Researcher: The target is a Methanothrix sp. TPR domain protein, a putative TonB system component.

Target sequence: MKKYKESHACLDEALRINPRHVSCWTIKGWAFNCQNKHKDALVYLDRAIELDPHYVDAWYQKHLALNDLNRKAEADVALAKARELGFKG

Starting minibinder: SREERKKELKIYQAPLFTMKAIFEEMIERAEKQGKTDLVKKIEKLREYVDRMRQYLIKNRDDMDVEELEELIDKLEKAIDGLQELYKKIR

Folding the sequences together gives this model.
Amino acid sequence: MKKYKESHACLDEALRINPRHVSCWTIKGWAFNCQNKHKDALVYLDRAIELDPHYVDAWYQKHLALNDLNRKAEADVALAKARELGFKG
Amino acid sequence: SREERKKELKIYQAPLFTMKAIFEEMIERAEKQGKTDLVKKIEKLREYVDRMRQYLIKNRDDMDVEELEELIDKLEKAIDGLQELYKKIR
């Protein structure tokens, strides 16, 4: 059994303490991507990008979520942004 | 302050704990794909992150600002490394 429920609870507590913590928002979205809950992932990844538009890992995870949702044009934009910001791949 | 540092440490426990779940998912997928060398690389990063998590738990009452800053830098680098390995599994 995956421990995503506990992970999400722990991240929610961290975000209650500091709701501007970009890596926590990003990791929460990433966990949803691992669960194949890509629409949920986008909610948290978009929040991370809103807080820090230069956070490369959030853009790449957004690309992955959009690609899995078959939103190809938007996925390409997200990947291009991640590469502009230094993502190697 | 000491209380503020404790709050910051609690914040960083969440990404470290969550990365454990992500590592387990990545290993499962890489094993299903027969990517044995990739599994080994993922396991090495998992061990590094687990040592970081254990260090945080053990030292949370005694960690100073410099130690916290080093932990944060290591965490961000580990997130980047996790991303590099994750792209190879999809």
């Amino acid at each position: 059994m995956k421990k995503y429920k506990e992970s999400h609870a722990c991240l929610d507590e961290a975000l209650r303490i500091n709701p501007r913590h970009v890596s926590c928002w990003t990791i929460k979205g990433w966990a949803f991507n691992c669960q194949n809950k890509h629409k949920d992932a986008l909610v948290y990844l978009d929040r991370a990008i809103e807080l820090d538009p230069h956070y490369v890992d959030a853009w790449y995870q957004k690309h992955l979520a959009l690609n899995d949702l078959n939103r190809k044009a938007e996925a390409d934009v997200a990947l291009a942004k991640a590469r502009e910001l230094g993502f190697k791949g | 302050s000491r209380e503020e540092r404790k709050k910051e440490l609690k914040i960083y426990q969440a990404p470290l704990f969550t990365m454990k779940a992500i590592f387990e998912e990545m290993i499962e997928r890489a094993e299903k794909q027969g990517k044995t060398d990739l599994v080994k690389k993922i396991e090495k990063l998992r061990e590094y992150v687990d040592r970081m998590r254990q260090y945080l738990i053990k030292n949370r009452d005694d960690m100073d600002v410099e130690e916290l800053e080093e932990l944060i830098d290591k965490l961000e680098k580990a997130i980047d490394g996790l991303q590099e390995l994750y792209k190879k599994i999809r």

Modeller: All structures and binding outcomes here are computed predictions, not measurements.

Researcher: Binder Glu25 forms a salt bridge with target Lys2 and touches Cys34, while binder Glu84 grazes target Lys88. Would you estimate that p.Glu25Lys with p.Glu84Asn strengthens, weakens or preserves binding?

Modeller: Weakens, by this estimate. The mutant cannot be placed reliably. Repulsion from target Lys2 is plausible, but neither swap is isolated.

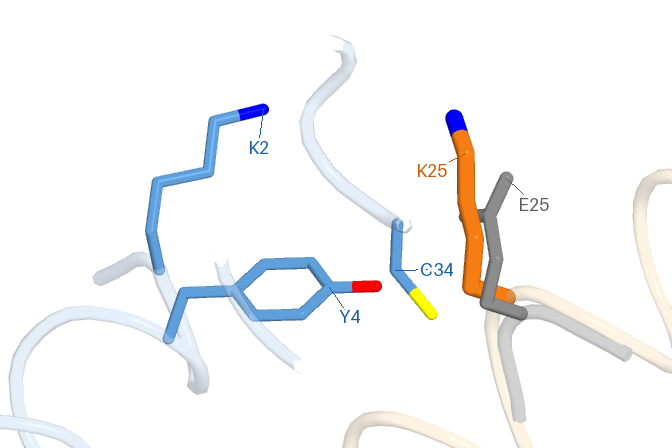
Binder p.Glu25Lys, with the old side chain gray, the new one orange, and target Lys2, Tyr4 and Cys34 blue. Throughout, dashed lines are the polar contacts of just the one model drawn; the text counts only contacts that most of the models share.

Researcher: Binder Glu47 has no steady target contact, and Asp80 lies near target Asp57. Is predicted binding diminished by p.Glu47Asp with p.Asp80Thr?

Modeller: No, it is enhanced, making this mutant the reference, the design that further swaps build on. Asp47 remains unengaged, while Thr80 hydrogen-bonds to target Asp57. Replacing repulsion with a hydrogen bond probably helps, though the swaps come together.

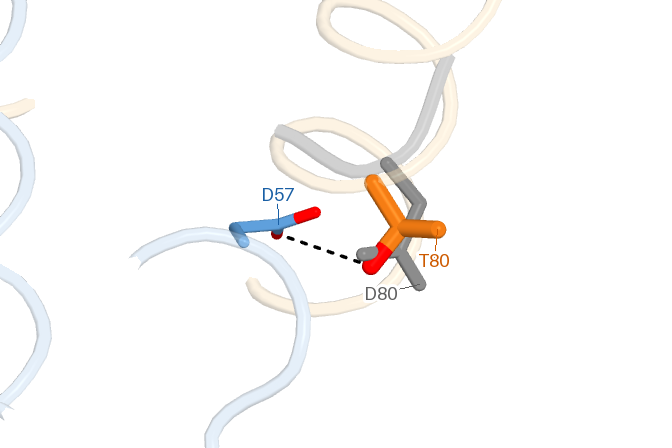
Binder p.Asp80Thr beside target Asp57.

Researcher: Binder Glu28 currently lacks a steady partner, and Glu76 hydrogen-bonds to target Ser23 and Tyr55. Which way does modelled binding move with p.Glu28Trp and p.Glu76Tyr?

Modeller: Sharply downward. No dependable bound arrangement emerges, so lost hydrogen bonds and poorly accommodated rings are only possible explanations.

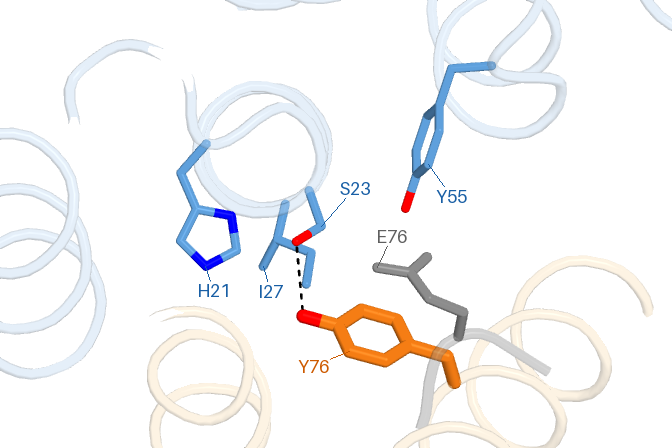
Binder p.Glu76Tyr near target Ser23 and Tyr55.

Researcher: Thr18, in the binder's first helix, rests against target Ser7, Leu11 and Ile27. How does p.Thr18Ala affect the computed favourability of binding?

Modeller: It goes up, and Ala18 joins the reference. It still touches target Ser7 and Leu11, while binder Lys7 and Lys10 gain contact with target Ile17, and binder Glu25 hydrogen-bonds to target Tyr4. A smaller, helix-friendly side chain may let the helix settle better.

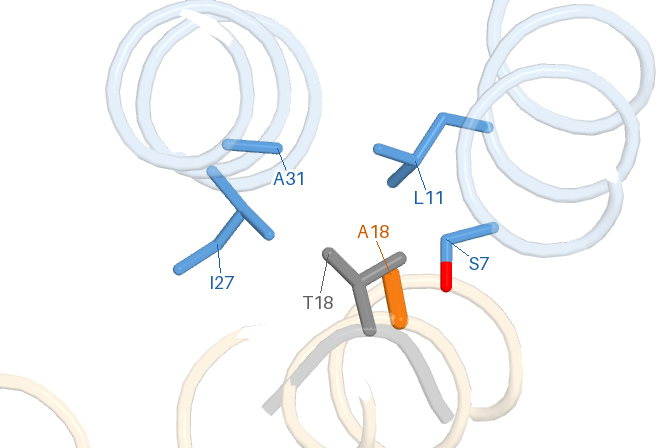
Binder p.Thr18Ala among target Ser7, Leu11 and Ile27.

Researcher: In the binder's third helix, Ile79 meets target Ile27 and Asp57, and Tyr86 meets target Trp30, Cys34 and Leu64. What is your estimate for p.Ile79Gln with p.Tyr86Lys?

Modeller: Binding weakens greatly, by this estimate, and the binder's placement is uncertain. Polar replacements probably suit this largely hydrophobic surface poorly.

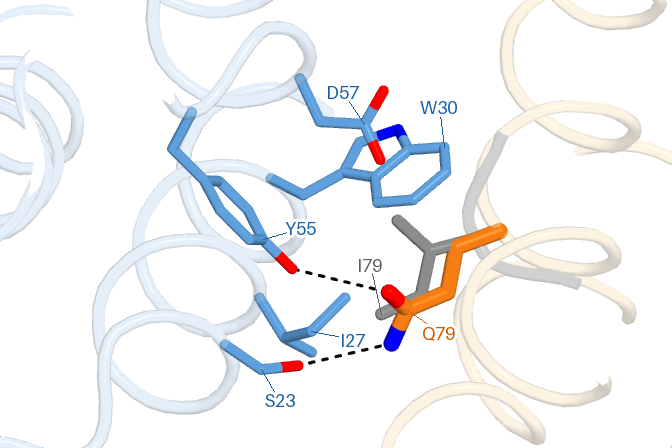
Binder p.Ile79Gln near target Ile27, Trp30 and Asp57.

Researcher: Binder Ile11 touches target Ile17, Asn18 and His21, and binder Tyr12 leans on that histidine too. Do p.Ile11Phe and p.Tyr12Gln diminish predicted binding?

Modeller: Yes, severely. Phe11 keeps those contacts and adds target Ala14, but Gln12 hardly reaches the histidine, and binder Lys7 leaves target Ile17. Either the lost tyrosine packing or phenylalanine's bulk could be responsible.

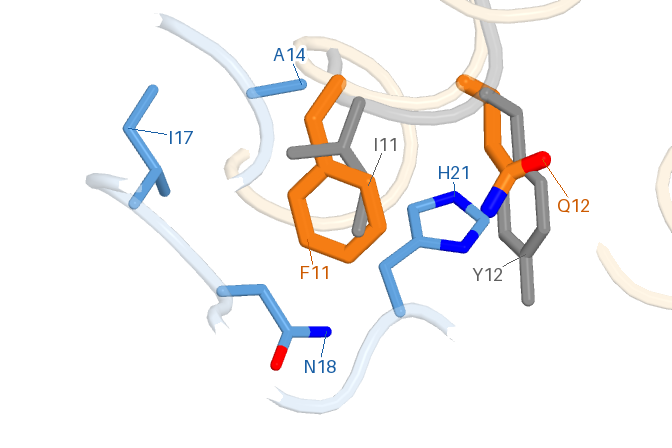
Binder p.Ile11Phe and p.Tyr12Gln with target Ala14, Ile17, Asn18 and His21.

Researcher: Binder Ile22 sits against target Trp30, Ala31 and Cys34. Binder Gln83 touches target Trp30 and Tyr60 and hydrogen-bonds to Asp57 and Gln61. Which direction is predicted for p.Ile22Tyr with p.Gln83Tyr?

Modeller: Steeply downward, with no trustworthy geometry. The rings may crowd the area around target Trp30, and glutamine's hydrogen bonds may be lost.

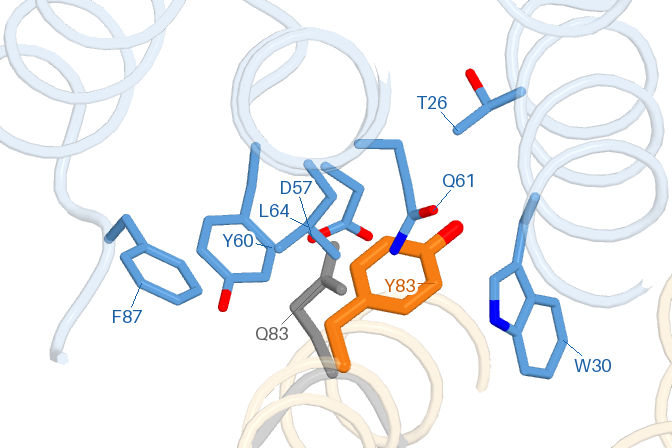
Binder p.Gln83Tyr among target Trp30, Asp57, Tyr60 and Gln61.

Researcher: Binder Lys87 touches target Tyr60 and hydrogen-bonds to the Lys88 backbone. The binder's terminal Arg90 touches target Leu64 and forms a salt bridge with Asp68. How do p.Lys87Met and p.Arg90Asn affect computed favourability?

Modeller: It is essentially unaffected, so the reference stays. Met87 lies against target Tyr60, Phe87 and Gly89, while Asn90 disengages. Binder Lys7 and Lys10 leave target Ile17, and binder Gln83 loses a hydrogen bond to target Asp57. The new packing may offset these losses.

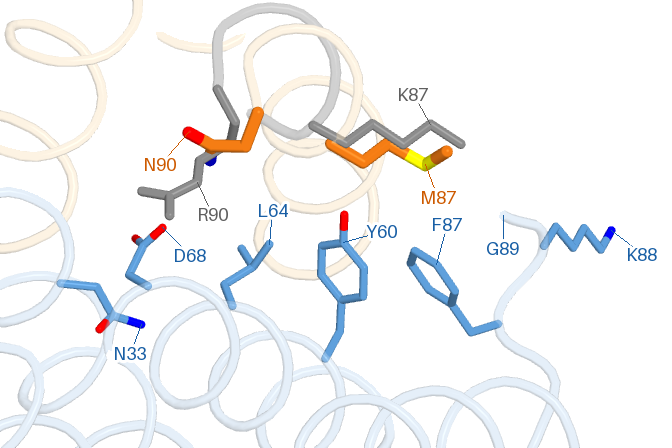
Binder p.Lys87Met and p.Arg90Asn near target Tyr60, Leu64, Asp68 and Phe87.

Researcher: Binder Ile22 and Tyr86 both cover target Trp30 and Cys34. Would you expect p.Ile22Gln with p.Tyr86His to strengthen, weaken or preserve binding?

Modeller: It is expected to weaken greatly. The contacts cannot be assigned confidently, but both replacements offer less nonpolar surface, a likely handicap here.

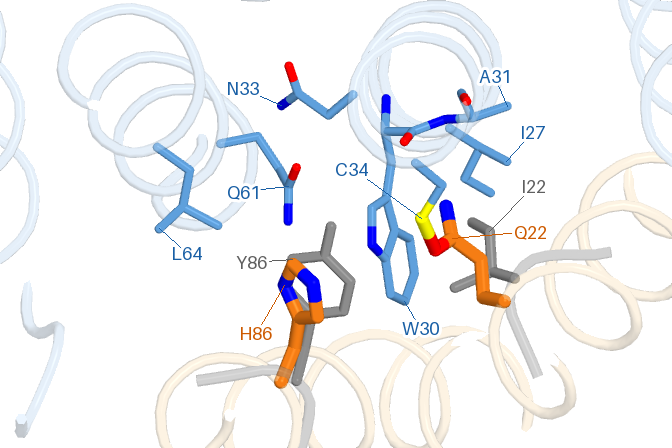
Binder p.Ile22Gln and p.Tyr86His around target Trp30, Cys34 and Leu64.

Researcher: Binder Gln83 hydrogen-bonds to both the backbone and side chain of target Asp57. Is modelled binding diminished by p.Gln83Glu alone?

Modeller: Yes, diminished. Glu83 retains the packing and the bond to target Gln61, but loses those to Asp57. The likely cause is that an amide donor becomes a carboxylate facing another negative charge.

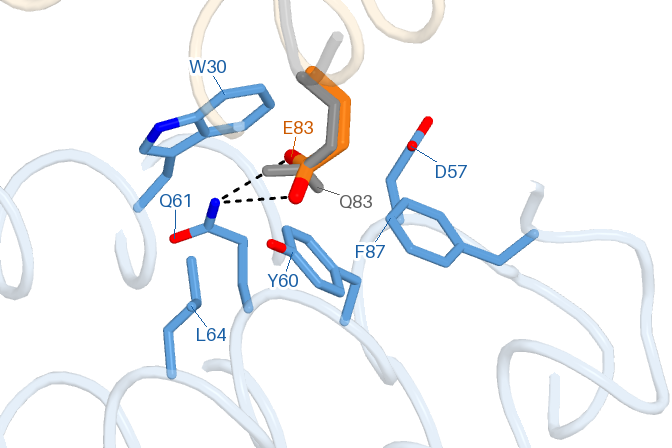
Binder p.Gln83Glu beside target Trp30, Asp57 and Gln61.

Researcher: Binder Ile22 occupies the patch formed by target Trp30, Ala31 and Cys34. Which way does p.Ile22Lys alone move predicted binding?

Modeller: Far downward. No reliable complex emerges, but this single swap suggests that the hydrophobic patch tolerates a charge poorly.

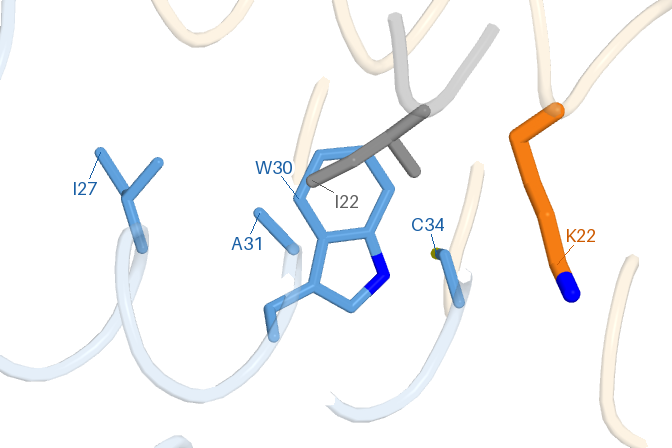
Binder p.Ile22Lys with target Ile27, Trp30, Ala31 and Cys34.

Researcher: Binder Pro15 touches target Cys24, and binder Glu84 brushes target Phe87 and Lys88. What happens to computed favourability with p.Pro15Gln and p.Glu84Ala?

Modeller: It goes up, and both swaps enter the reference. Gln15 hydrogen-bonds to target Ser23 and contacts Cys24 and Ile27, while Ala84 has no steady partner. Binder Ile11, Ala14 and Ile79 lose packing against target Asn18, Leu11 and Ile27, respectively. The new bond and the removal of proline from a helix may outweigh that, although Ala84 could contribute.

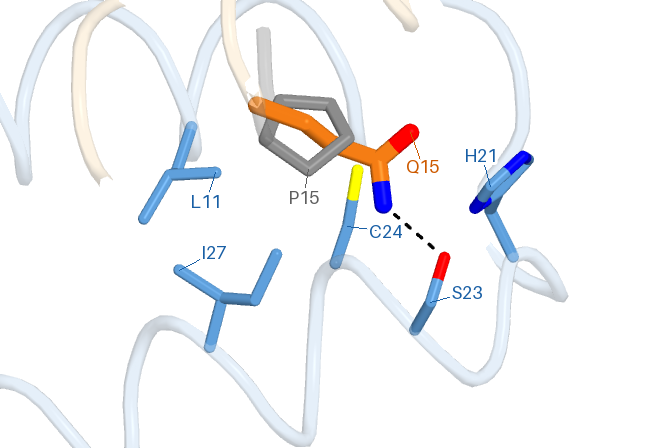
Binder p.Pro15Gln beside target Ser23, Cys24 and Ile27.

Researcher: Binder Glu24 rests against target Lys2, and binder Glu76 now only skims target Ser23 and Tyr55. What is your estimate for p.Glu24Asp with p.Glu76Arg?

Modeller: Binding is predicted to weaken. Asp24 just reaches target Met1, and Arg76 holds no steady contact. Binder Gln15 and Ala18 gain interactions, while Phe17 and Gln83 lose some. The shorter acid may fall short of target Lys2, but the charge reversal could also matter.

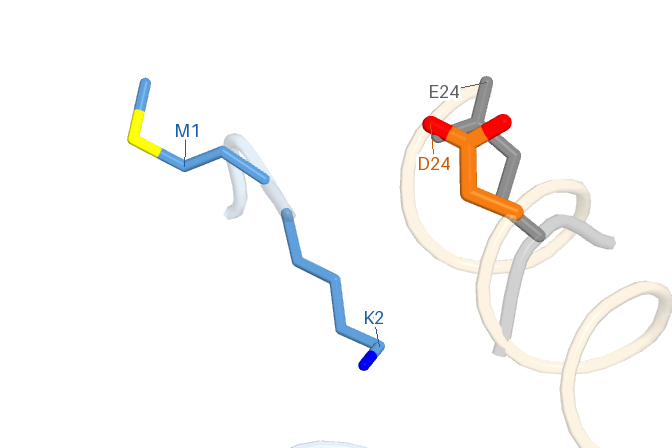
Binder p.Glu24Asp near target Met1 and Lys2.

Researcher: Lys44, in the binder's second helix, has no regular target contact. Does p.Lys44Asp, with p.Glu76Arg at the interface edge, diminish predicted binding?

Modeller: Yes. Neither new residue engages steadily, yet hydrogen bonds disappear from binder Glu25 to target Tyr4 and from binder Gln83 to the target Asp57 backbone. Arg76 is common to both mutants and therefore suspect, but its contacts offer no clear explanation.

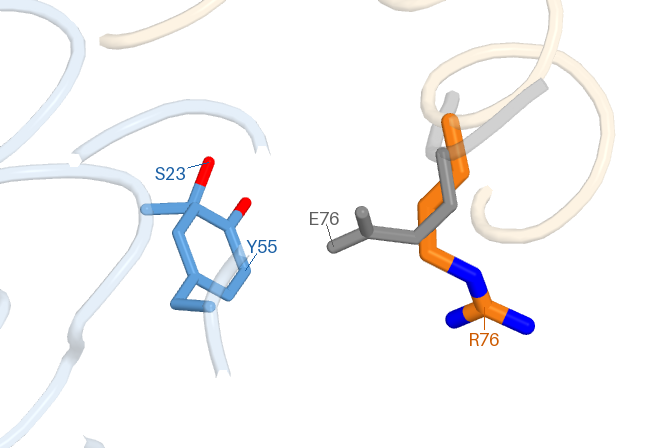
Binder p.Glu76Arg near target Ser23 and Tyr55.

Researcher: Binder Arg51 lacks a steady target partner, and Ile79 now lightly touches target Ile27, Trp30, Tyr55 and Asp57. Where does modelled binding go with p.Arg51Lys and p.Ile79Gly?

Modeller: Downward. Lys51 stays unengaged, Gly79 grazes target Trp30, and binder Gln83 loses its bond to the target Asp57 backbone. Glycine may loosen the third helix, though its effect is not isolated.

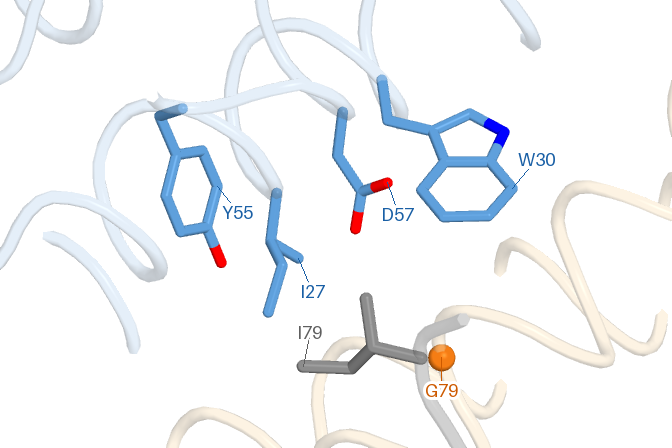
Binder p.Ile79Gly with target Ile27, Trp30, Tyr55 and Asp57.

Researcher: Binder Phe23 makes no consistent target contact, while Gln83 bonds to target Gln61 and the Asp57 backbone. How do p.Phe23Tyr and p.Gln83Glu affect computed favourability?

Modeller: It drops sharply. Glu83 again brings like charge near target Asp57, binder Tyr86 loses target Cys34, and binder Lys87 loses its bond to target Lys88. Tyr23 remains off the interface, but might compound the repulsion by disturbing the binder's own packing.

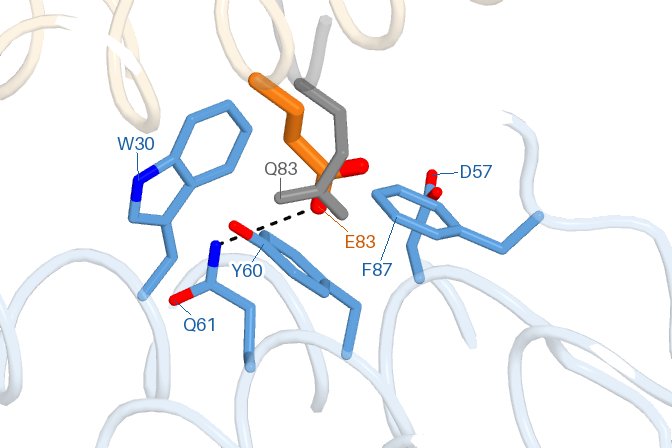
Binder p.Gln83Glu among target Trp30, Asp57, Tyr60 and Gln61.

Researcher: Which design is best overall?

Modeller: The reference carrying p.Pro15Gln, p.Thr18Ala, p.Glu47Asp, p.Asp80Thr and p.Glu84Ala. It has a confidently modelled interface and is predicted to bind far better than the start.

Its sequence: SREERKKELKIYQAQLFAMKAIFEEMIERAEKQGKTDLVKKIEKLRDYVDRMRQYLIKNRDDMDVEELEELIDKLEKAITGLQALYKKIR

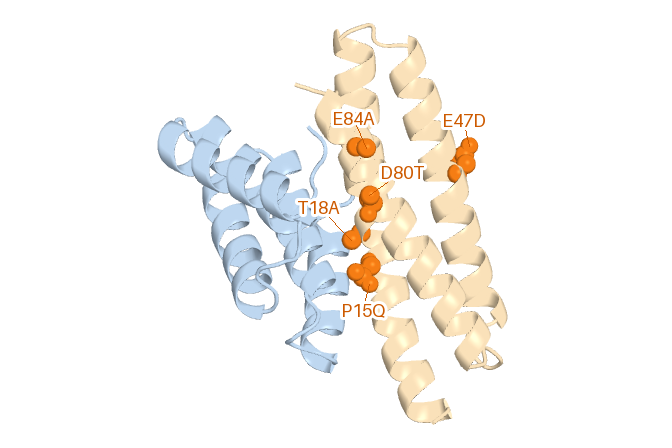
The final complex, with the target pale blue, the binder pale orange and the changed side chains as orange spheres.

Researcher: What does this target want from a binder?

Modeller: The predictions favour a hydrophobic centre, with binder Ile22, Leu82 and Tyr86 gathered on target Trp30. Beside it, target Asp57 appears to prefer neutral hydrogen-bonding neighbours, such as binder Gln83 and probably Thr80.

Along the binder's first helix, they favour a small alanine at 18. Paired swaps more tentatively support glutamine at 15, keeping Ile11 and Tyr12, and glutamates at 24 and 25 facing target Lys2.

The clearest things to avoid in the binder are lysine at 22 and glutamate at 83. With less certainty, the predictions also disfavour tyrosine at either position, polar replacements in the hydrophobic centre, glycine at 79 and arginine at 76.